# Side-chain substitutions in a minibinder against a Paenibacillus swuensis ATPase

The starting design was a 94-residue minibinder that lay against an ATPase from Paenibacillus swuensis through its first and third helices and its C-terminal loop. All structures and binding effects described here, however plausible, were computed rather than measured.

Target sequence: MPREVVIMRRFQAPRELVFKAWTDPENIGKWWGPTGFTTTTHHRDVRTGGSWRYVMHGPDGVDYDNLIEYVEIASPNRLVYKHGTGAENDPHQFHVTVTFAEVDGQTNLTLRTLFNTAEQRKMVVEQFGAIEGGKQTLNRLAEYLEHNA

Starting design: MTAEERLRARQIAAAANALEQLEKAFEAFVERHGGRPTPEVRRARRTLRLFRAAAREVMDAPPDEDDAVFQRKYRRFTRLKHQLLKLLGESYPN

Predicted starting complex, target first:
């Protein structure tokens, strides 16, 4: 049973702009999340060793506590962070690696999510629709870049 | 089969799968809390009861039920599923 979800997407933008959209503290919340989700930020410090603590508001009215802890911010190539709820000893925290490859002035983005167990991967894929949700998030990023970058 | 009939069949299967998975996840959650009736466990247990009932309403829906009525049951099930997952400490992946 796999422990990873890997989503790949090409963007019609230079990787510097795509990377900035992921790391710009003023704008990341404008595109972040699957269709219909919004965010409210409690604290955001987008740097290696910093964190982003926020609430994600689902279209069905359910609110999710979120904590992202930045492990590596290597502009314009690579972004690594841990993602969870912020609970002490969070058993469901997962690791995300985003890579930004330049191809013909555009960006091939790879979003790689590593879960602690295959069972956790199965839960989020089957019950949260993590693969479709991730694709929706990247669609929102594409829309953001078309109108705001 | 029509697109609506295919969707309903997938939704019924999804409800059954969710019920099985979240029952197991709830057991693990209680174990992580030492089996104690903490406020977190009590809230998750109440939500589990509502989720279980909603999942069964979807699975047991009459075969000729009006689609709008069925979809309302499915939306309620989905909302309760997400509430329970949140209480069990799952992060919504982006």
């Amino acid at each position: 049973m796999p422990r990873e979800v890997v989503i790949m997407r090409r963007f019609q933008a230079p990787r510097e702009l795509v990377f900035k959209a992921w790391t710009d503290p003023e704008n990341i919340g404008k595109w972040w999340g699957p269709t219909g989700f919004t965010t409210t930020t409690h604290h955001r410090d987008v740097r290696t060793g910093g964190s982003w603590r926020y609430v994600m508001h689902g279209p069905d009215g359910v609110d999710y506590d979120n904590l992202i802890e930045y492990v590596e911010i290597a502009s314009p190539n690579r972004l690594v962070y841990k993602h969870g709820t912020g609970a002490e000893n969070d058993p469901h925290q997962f690791h995300v690696t985003v890579t930004f490859a330049e191809v013909d002035g555009q960006t091939n983005l790879t979003l790689r999510t590593l879960f602690n167990t295959a069972e956790q991967r199965k839960m989020v894929v089957e019950q949260f629709g993590a693969i479709e949700g991730g694709k929706q998030t990247l669609n929102r990023l594409a829309e953001y870049l078309e109108h705001n970058a | 089969m029509t697109a609506e009939e295919r969707l309903r069949a997938r939704q019924i299967a999804a409800a059954a799968n969710a019920l099985e998975q979240l029952e197991k996840a709830f057991e693990a959650f209680v174990e992580r809390h030492g089996g104690r009736p903490t406020p977190e466990v009590r809230r998750a247990r109440r939500t589990l009861r509502l989720f279980r009932a909603a999942a069964r309403e979807v699975m047991d829906a009459p075969p000729d039920e009006d689609d709008a009525v069925f979809q309302r049951k499915y939306r309620r099930f989905t909302r309760l599923k997400h509430q329970l997952l949140k209480l069990l400490g799952e992060s919504y992946p982006n």

Binder residues Q21 and L22 in helix 1 and L85 in helix 3 gathered around the target's helical M123 and Q127. Helix 3 also hydrogen-bonded to target D60 and D63. In the binder's tail, E90 met target H92, while Y92 and P93 rested against largely nonpolar target residues, including F128.

## 1. A18H and Y92M

The A18H/Y92M variant showed greatly reduced predicted binding. Binder A18 had only grazed target Q127, whereas Y92 had nestled among target P34, F37, Y64 and F128 and hydrogen-bonded to the F128 backbone. The variant could not be placed reliably. Losing the tyrosine's ring and hydroxyl was a plausible cause, though the histidine may have contributed.

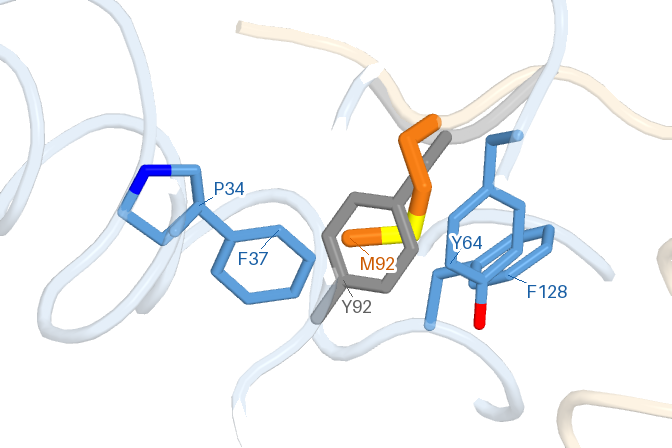
Y92M beside target P34, F37, Y64 and F128, with the old side chain gray, the new one orange and target residues blue. Each close-up shows one of several predicted models, with close polar atoms joined by dashes; a bond that most other predictions lack is treated as absent in the text.

## 2. A25H and L85M

On this prediction, A25H with L85M would make binding little different. In helix 1, H25 leaned on target M123, which alanine had scarcely reached, and M85 kept the leucine's partners, target M123, Q127 and F128. Binder H82 gained a hydrogen bond while E90 lost one. Methionine seemed an adequate hydrophobic stand-in, but neither substitution was kept.

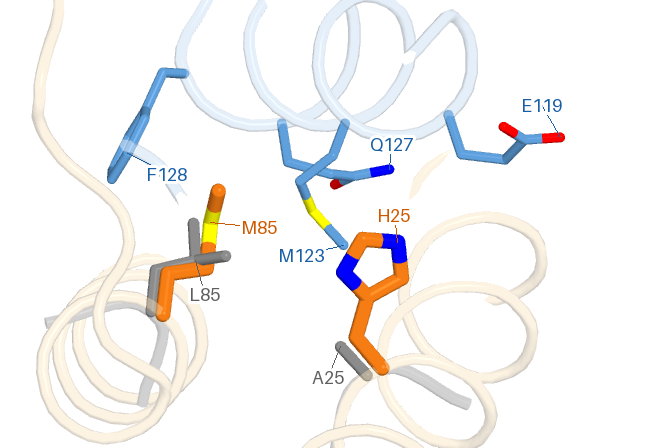
L85M and A25H with target E119, M123, Q127 and F128.

## 3. L85K

Next came L85K, which was predicted to worsen binding sharply. Leucine had sat against target M123, Q127 and F128, and with lysine no dependable binding arrangement emerged. A charged amine was probably costly to bury between methionine and phenylalanine side chains.

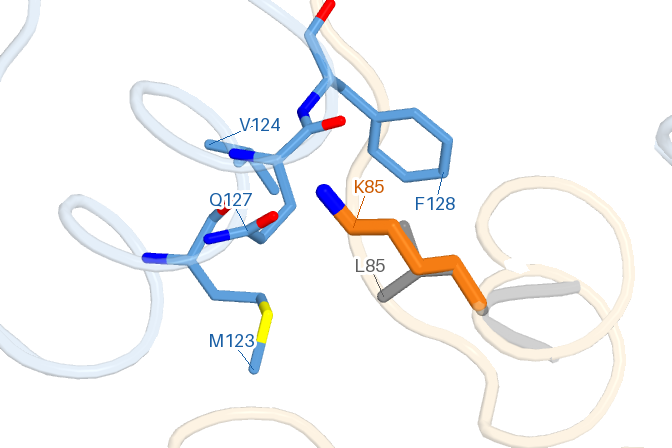
L85K overlaid on the earlier pose, with target M123, V124, Q127 and F128.

## 4. N17W and A18S

For N17W with A18S, the computed binding outlook was strongly negative. In helix 1, N17 had hydrogen-bonded to target E126, with A18 close to target Q127. The variant's position was uncertain. Tryptophan may have been too bulky for that polar contact, but its effect could not be separated from the serine's.

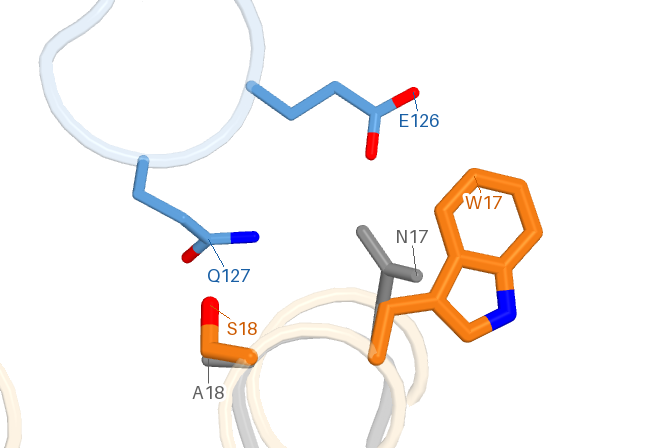
N17W and A18S overlaid on the earlier pose, with target E126 and Q127.

## 5. L85Q

The predicted consequence of L85Q was much weaker binding. The leucine's contacts with target M123, Q127 and F128 gave way to an unresolved interface. Since glutamine is neutral, this suggested that polarity, even without charge, suited the site poorly.

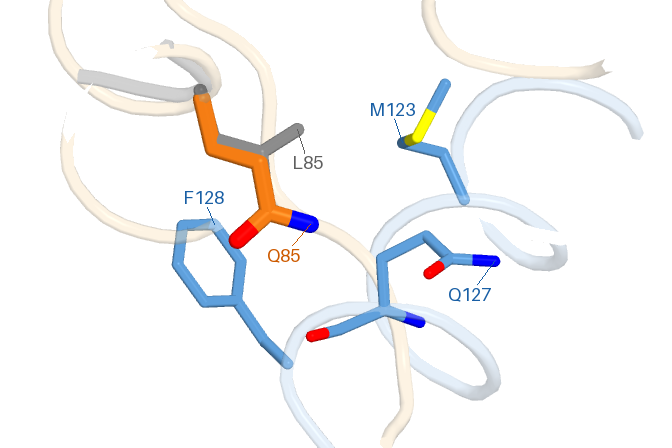
L85Q superimposed on the earlier pose, beside target M123, Q127 and F128.

## 6. L85V and N94F

Introducing L85V and N94F gave far looser modelled binding. The binder's terminal N94 had touched target W32 and shared a backbone hydrogen bond with target G134. No trustworthy complex emerged. The shorter, branched valine may have underfilled the leucine's place, or phenylalanine may have displaced the tail.

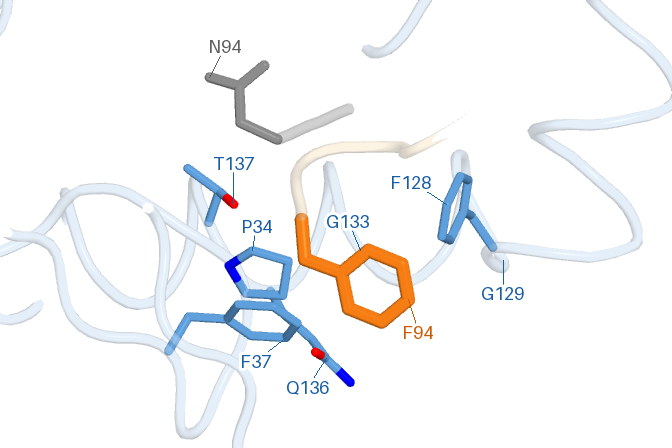
N94F overlaid on the earlier pose, with target residues including P34, F37, G133 and T137.

## 7. Q83E and L88M

The Q83E/L88M variant showed essentially unchanged predicted binding. In helix 3, E83 settled against target V62, which glutamine had only brushed, while position 88 stayed at the fringe of target H92. Binder H82 and S91 also gained contacts, yet these additions brought no evident benefit. The starting design remained the running best.

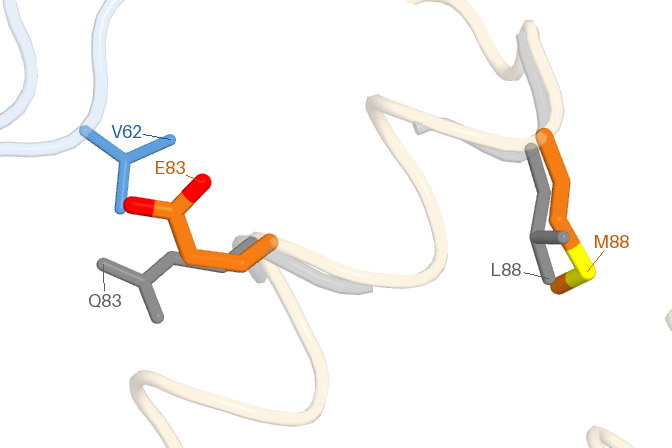
Q83E and L88M with target V62.

## 8. R32N and L85F

By this prediction, R32N with L85F would make binding much weaker. R32 in helix 1 had rested on target P91, and the variant had no reliable placement. Phenylalanine kept position 85 hydrophobic, but its rigid ring may have crowded target M123 and F128. Shortening the arginine was another possible cause.

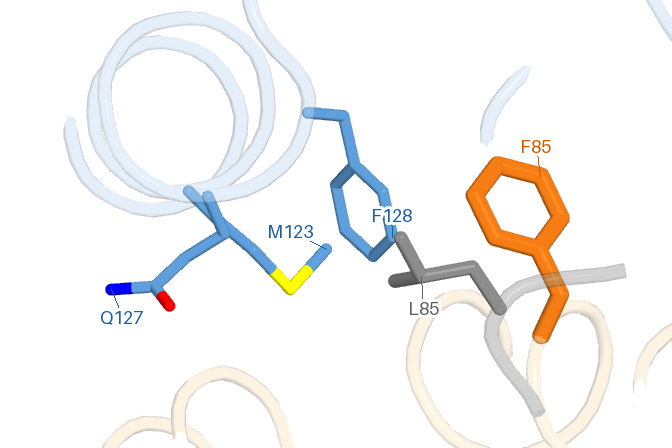
L85F with target M123, Q127 and F128.

## 9. N17Y and A18N

This round paired N17Y with A18N, which worsened computed binding severely. The original residues had faced target E126 and Q127, and their replacements could not be assigned contacts. As in round 4, an aromatic residue beside an enlarged position 18 may have crowded the target helix.

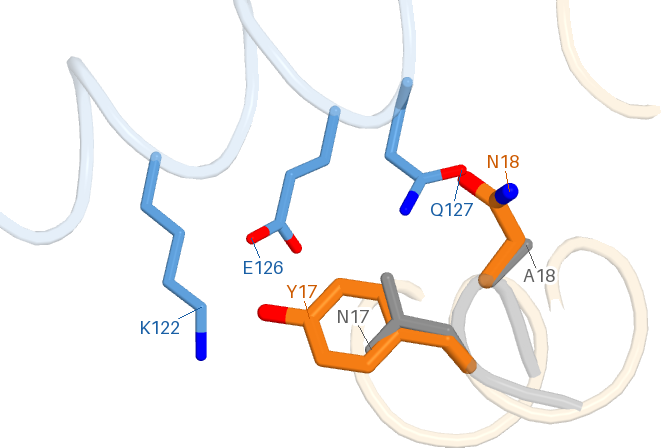
N17Y and A18N overlaid on the earlier pose, with target K122, E126 and Q127.

## 10. R79Q and L85V

The predicted outlook for R79Q with L85V was decidedly poor. R79 in helix 3 had hydrogen-bonded to the backbone of target D60, and the variant found no convincing fit. Valine at 85 had now featured in two large losses, which cast suspicion on it without isolating it.

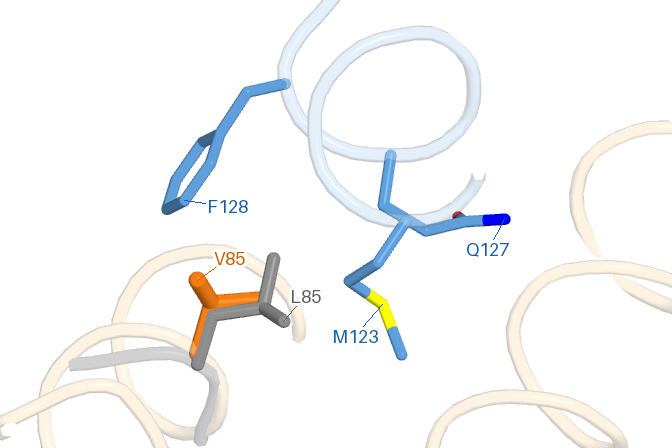
L85V superimposed on the earlier pose, beside target M123, Q127 and F128.

## 11. A18T and L22S

For A18T with L22S, the modelled consequence was a steep drop in binding. Binder L22 had covered target M123 and Q127, and the new interface was undefined. Small, polar serine probably removed useful hydrophobic surface, although threonine at 18 could also have interfered.

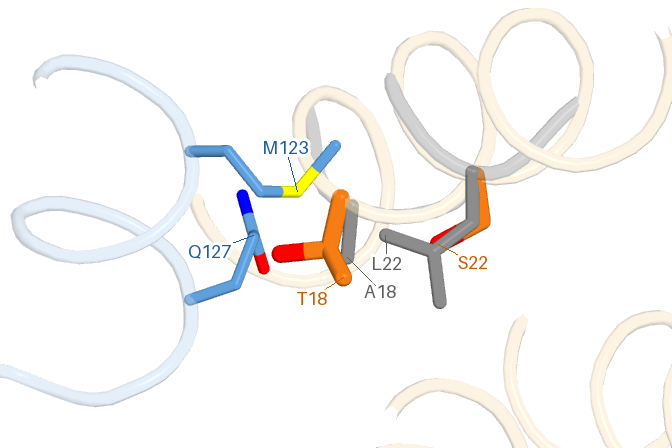
A18T and L22S overlaid on the earlier pose, with target M123 and Q127.

## 12. A18G and Y92W

With A18G and Y92W introduced, much looser binding was predicted. The variant lacked a credible bound position. Tryptophan, though aromatic, may not have fitted where tyrosine lay among target P34, F37, Y64 and F128, and glycine may have destabilized helix 1.

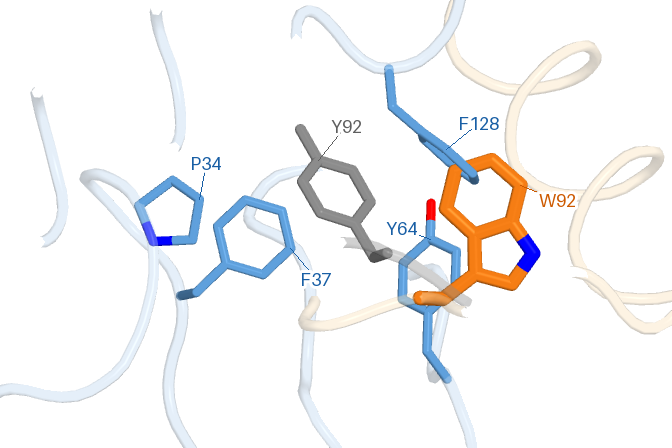
Y92W superimposed on the earlier pose, among target P34, F37, Y64 and F128.

## 13. Q21E

The Q21E variant showed greatly reduced computed binding. Glutamine had lain against target M123 and Q127 and hydrogen-bonded to E126 and Q127. Glutamate exchanged all this for a salt bridge with target K122, and binder N17, R32 and E90 lost contacts too. Repulsion from target E126 may have outweighed the new ion pair.

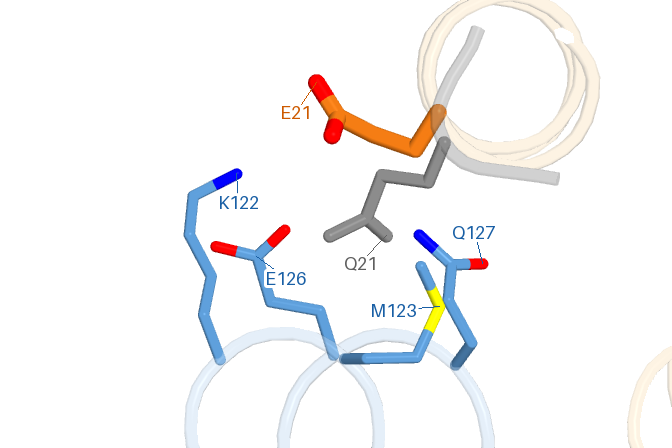
Q21E with target K122, M123, E126 and Q127.

## 14. Q21M and R46E

On this prediction, Q21M with R46E would make binding stronger. M21 gave up the glutamine's hydrogen bonds but stretched across target K122, M123, E126 and Q127. Binder E90 gained contact with target M123, while R79 lost its bond to target D60. Position 46 in helix 2 made no lasting target contact before or after, so methionine's flexible, uncharged surface was the likelier explanation, though it was not tested alone. Both substitutions entered the running best.

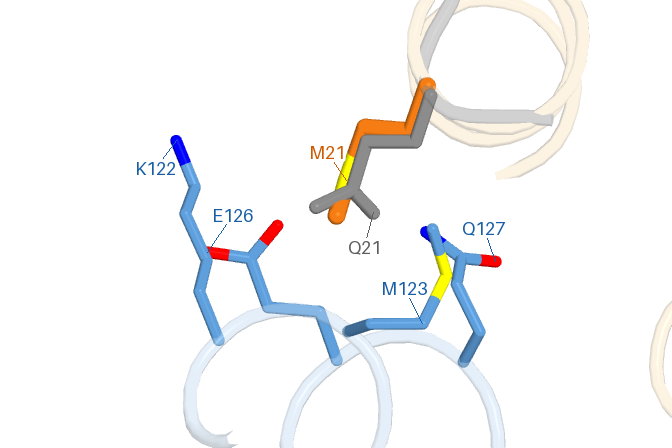
Q21M with target K122, M123, E126 and Q127.

## 15. Y92L and P93I

Then came Y92L with P93I, predicted to bind far more weakly than the new running best. Binder P93 had fitted against target F94, V124, F128 and A130, and the variant could not be positioned with confidence. Removing both the tyrosine ring and proline's backbone constraint probably cost the tail its complementary shape.

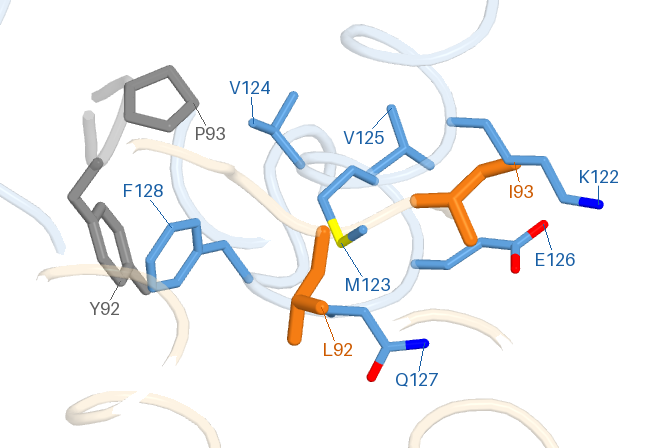
Y92L and P93I overlaid on the earlier pose, with target K122 through F128.

## 16. V69R

The computed binding outlook for V69R was negative. Neither residue at this helix 3 position touched the target consistently. Binder R79 regained its bond to target D60 and E90 lost contact with target M123, but these distant shifts did not clearly explain the decline. The substitution was dropped.

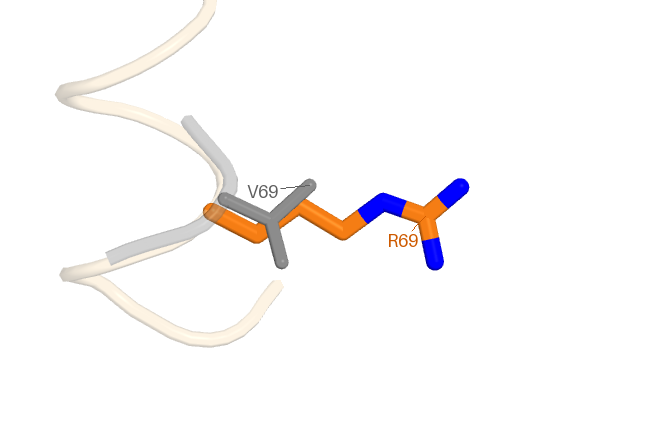
V69R, with no target residue near enough to be drawn.

## 17. E90Y

The predicted consequence of E90Y was much stronger binding. In the binder's tail, glutamate had contacted target H92, M123 and F128. Tyrosine kept H92 and M123 and traded F128 for target Q120, while binder R79 recovered its bond to the target D60 backbone. A neutral ring plausibly suited the histidine and methionine surfaces better than a carboxylate, which is costly to remove from water. E90Y was kept.

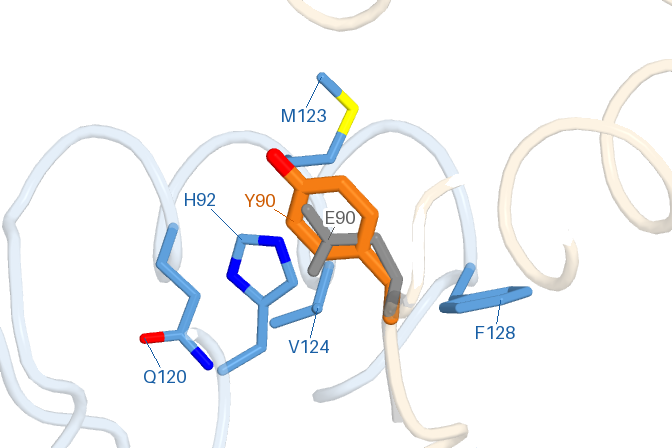
E90Y with target H92, Q120, M123, V124 and F128.

## The final design

The best design overall carried Q21M, R46E and E90Y. Its interface was confidently modelled, and it was predicted to bind far better than the start.

Final sequence: MTAEERLRARQIAAAANALEMLEKAFEAFVERHGGRPTPEVRRARETLRLFRAAAREVMDAPPDEDDAVFQRKYRRFTRLKHQLLKLLGYSYPN

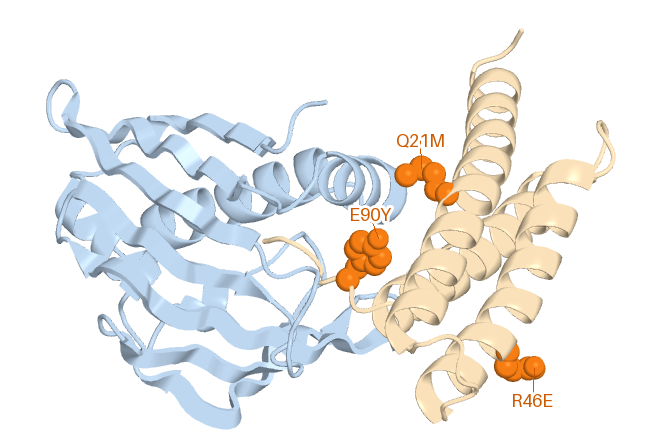
The final complex, with the target pale blue, the binder pale orange and the side chains changed by Q21M, R46E and E90Y as orange spheres.

## What this target wants from a binder

The predictions favored hydrophobic cover for the target helix bearing M123, Q127 and F128: methionine at binder position 21 and leucines at 22 and 85, with methionine apparently tolerated at 85. In the tail they favored tyrosine at 90, the only gain traced to a single substitution, alongside the original Y92 and P93. Polar binder residues N17, R79, K81, H82 and K86 supplied the surrounding hydrogen bonds to target E126, Q127, D60 and D63.

The predictions most clearly disfavored lysine or glutamine at 85 and glutamate at 21, and less severely arginine at 69. Valine or phenylalanine at 85 and replacements at 17, 18, 22, 32, 79, 92, 93 and 94 also fared badly, but were tried only in pairs, so individual blame remained uncertain. Added contacts, even a salt bridge, did not by themselves ensure better predicted binding.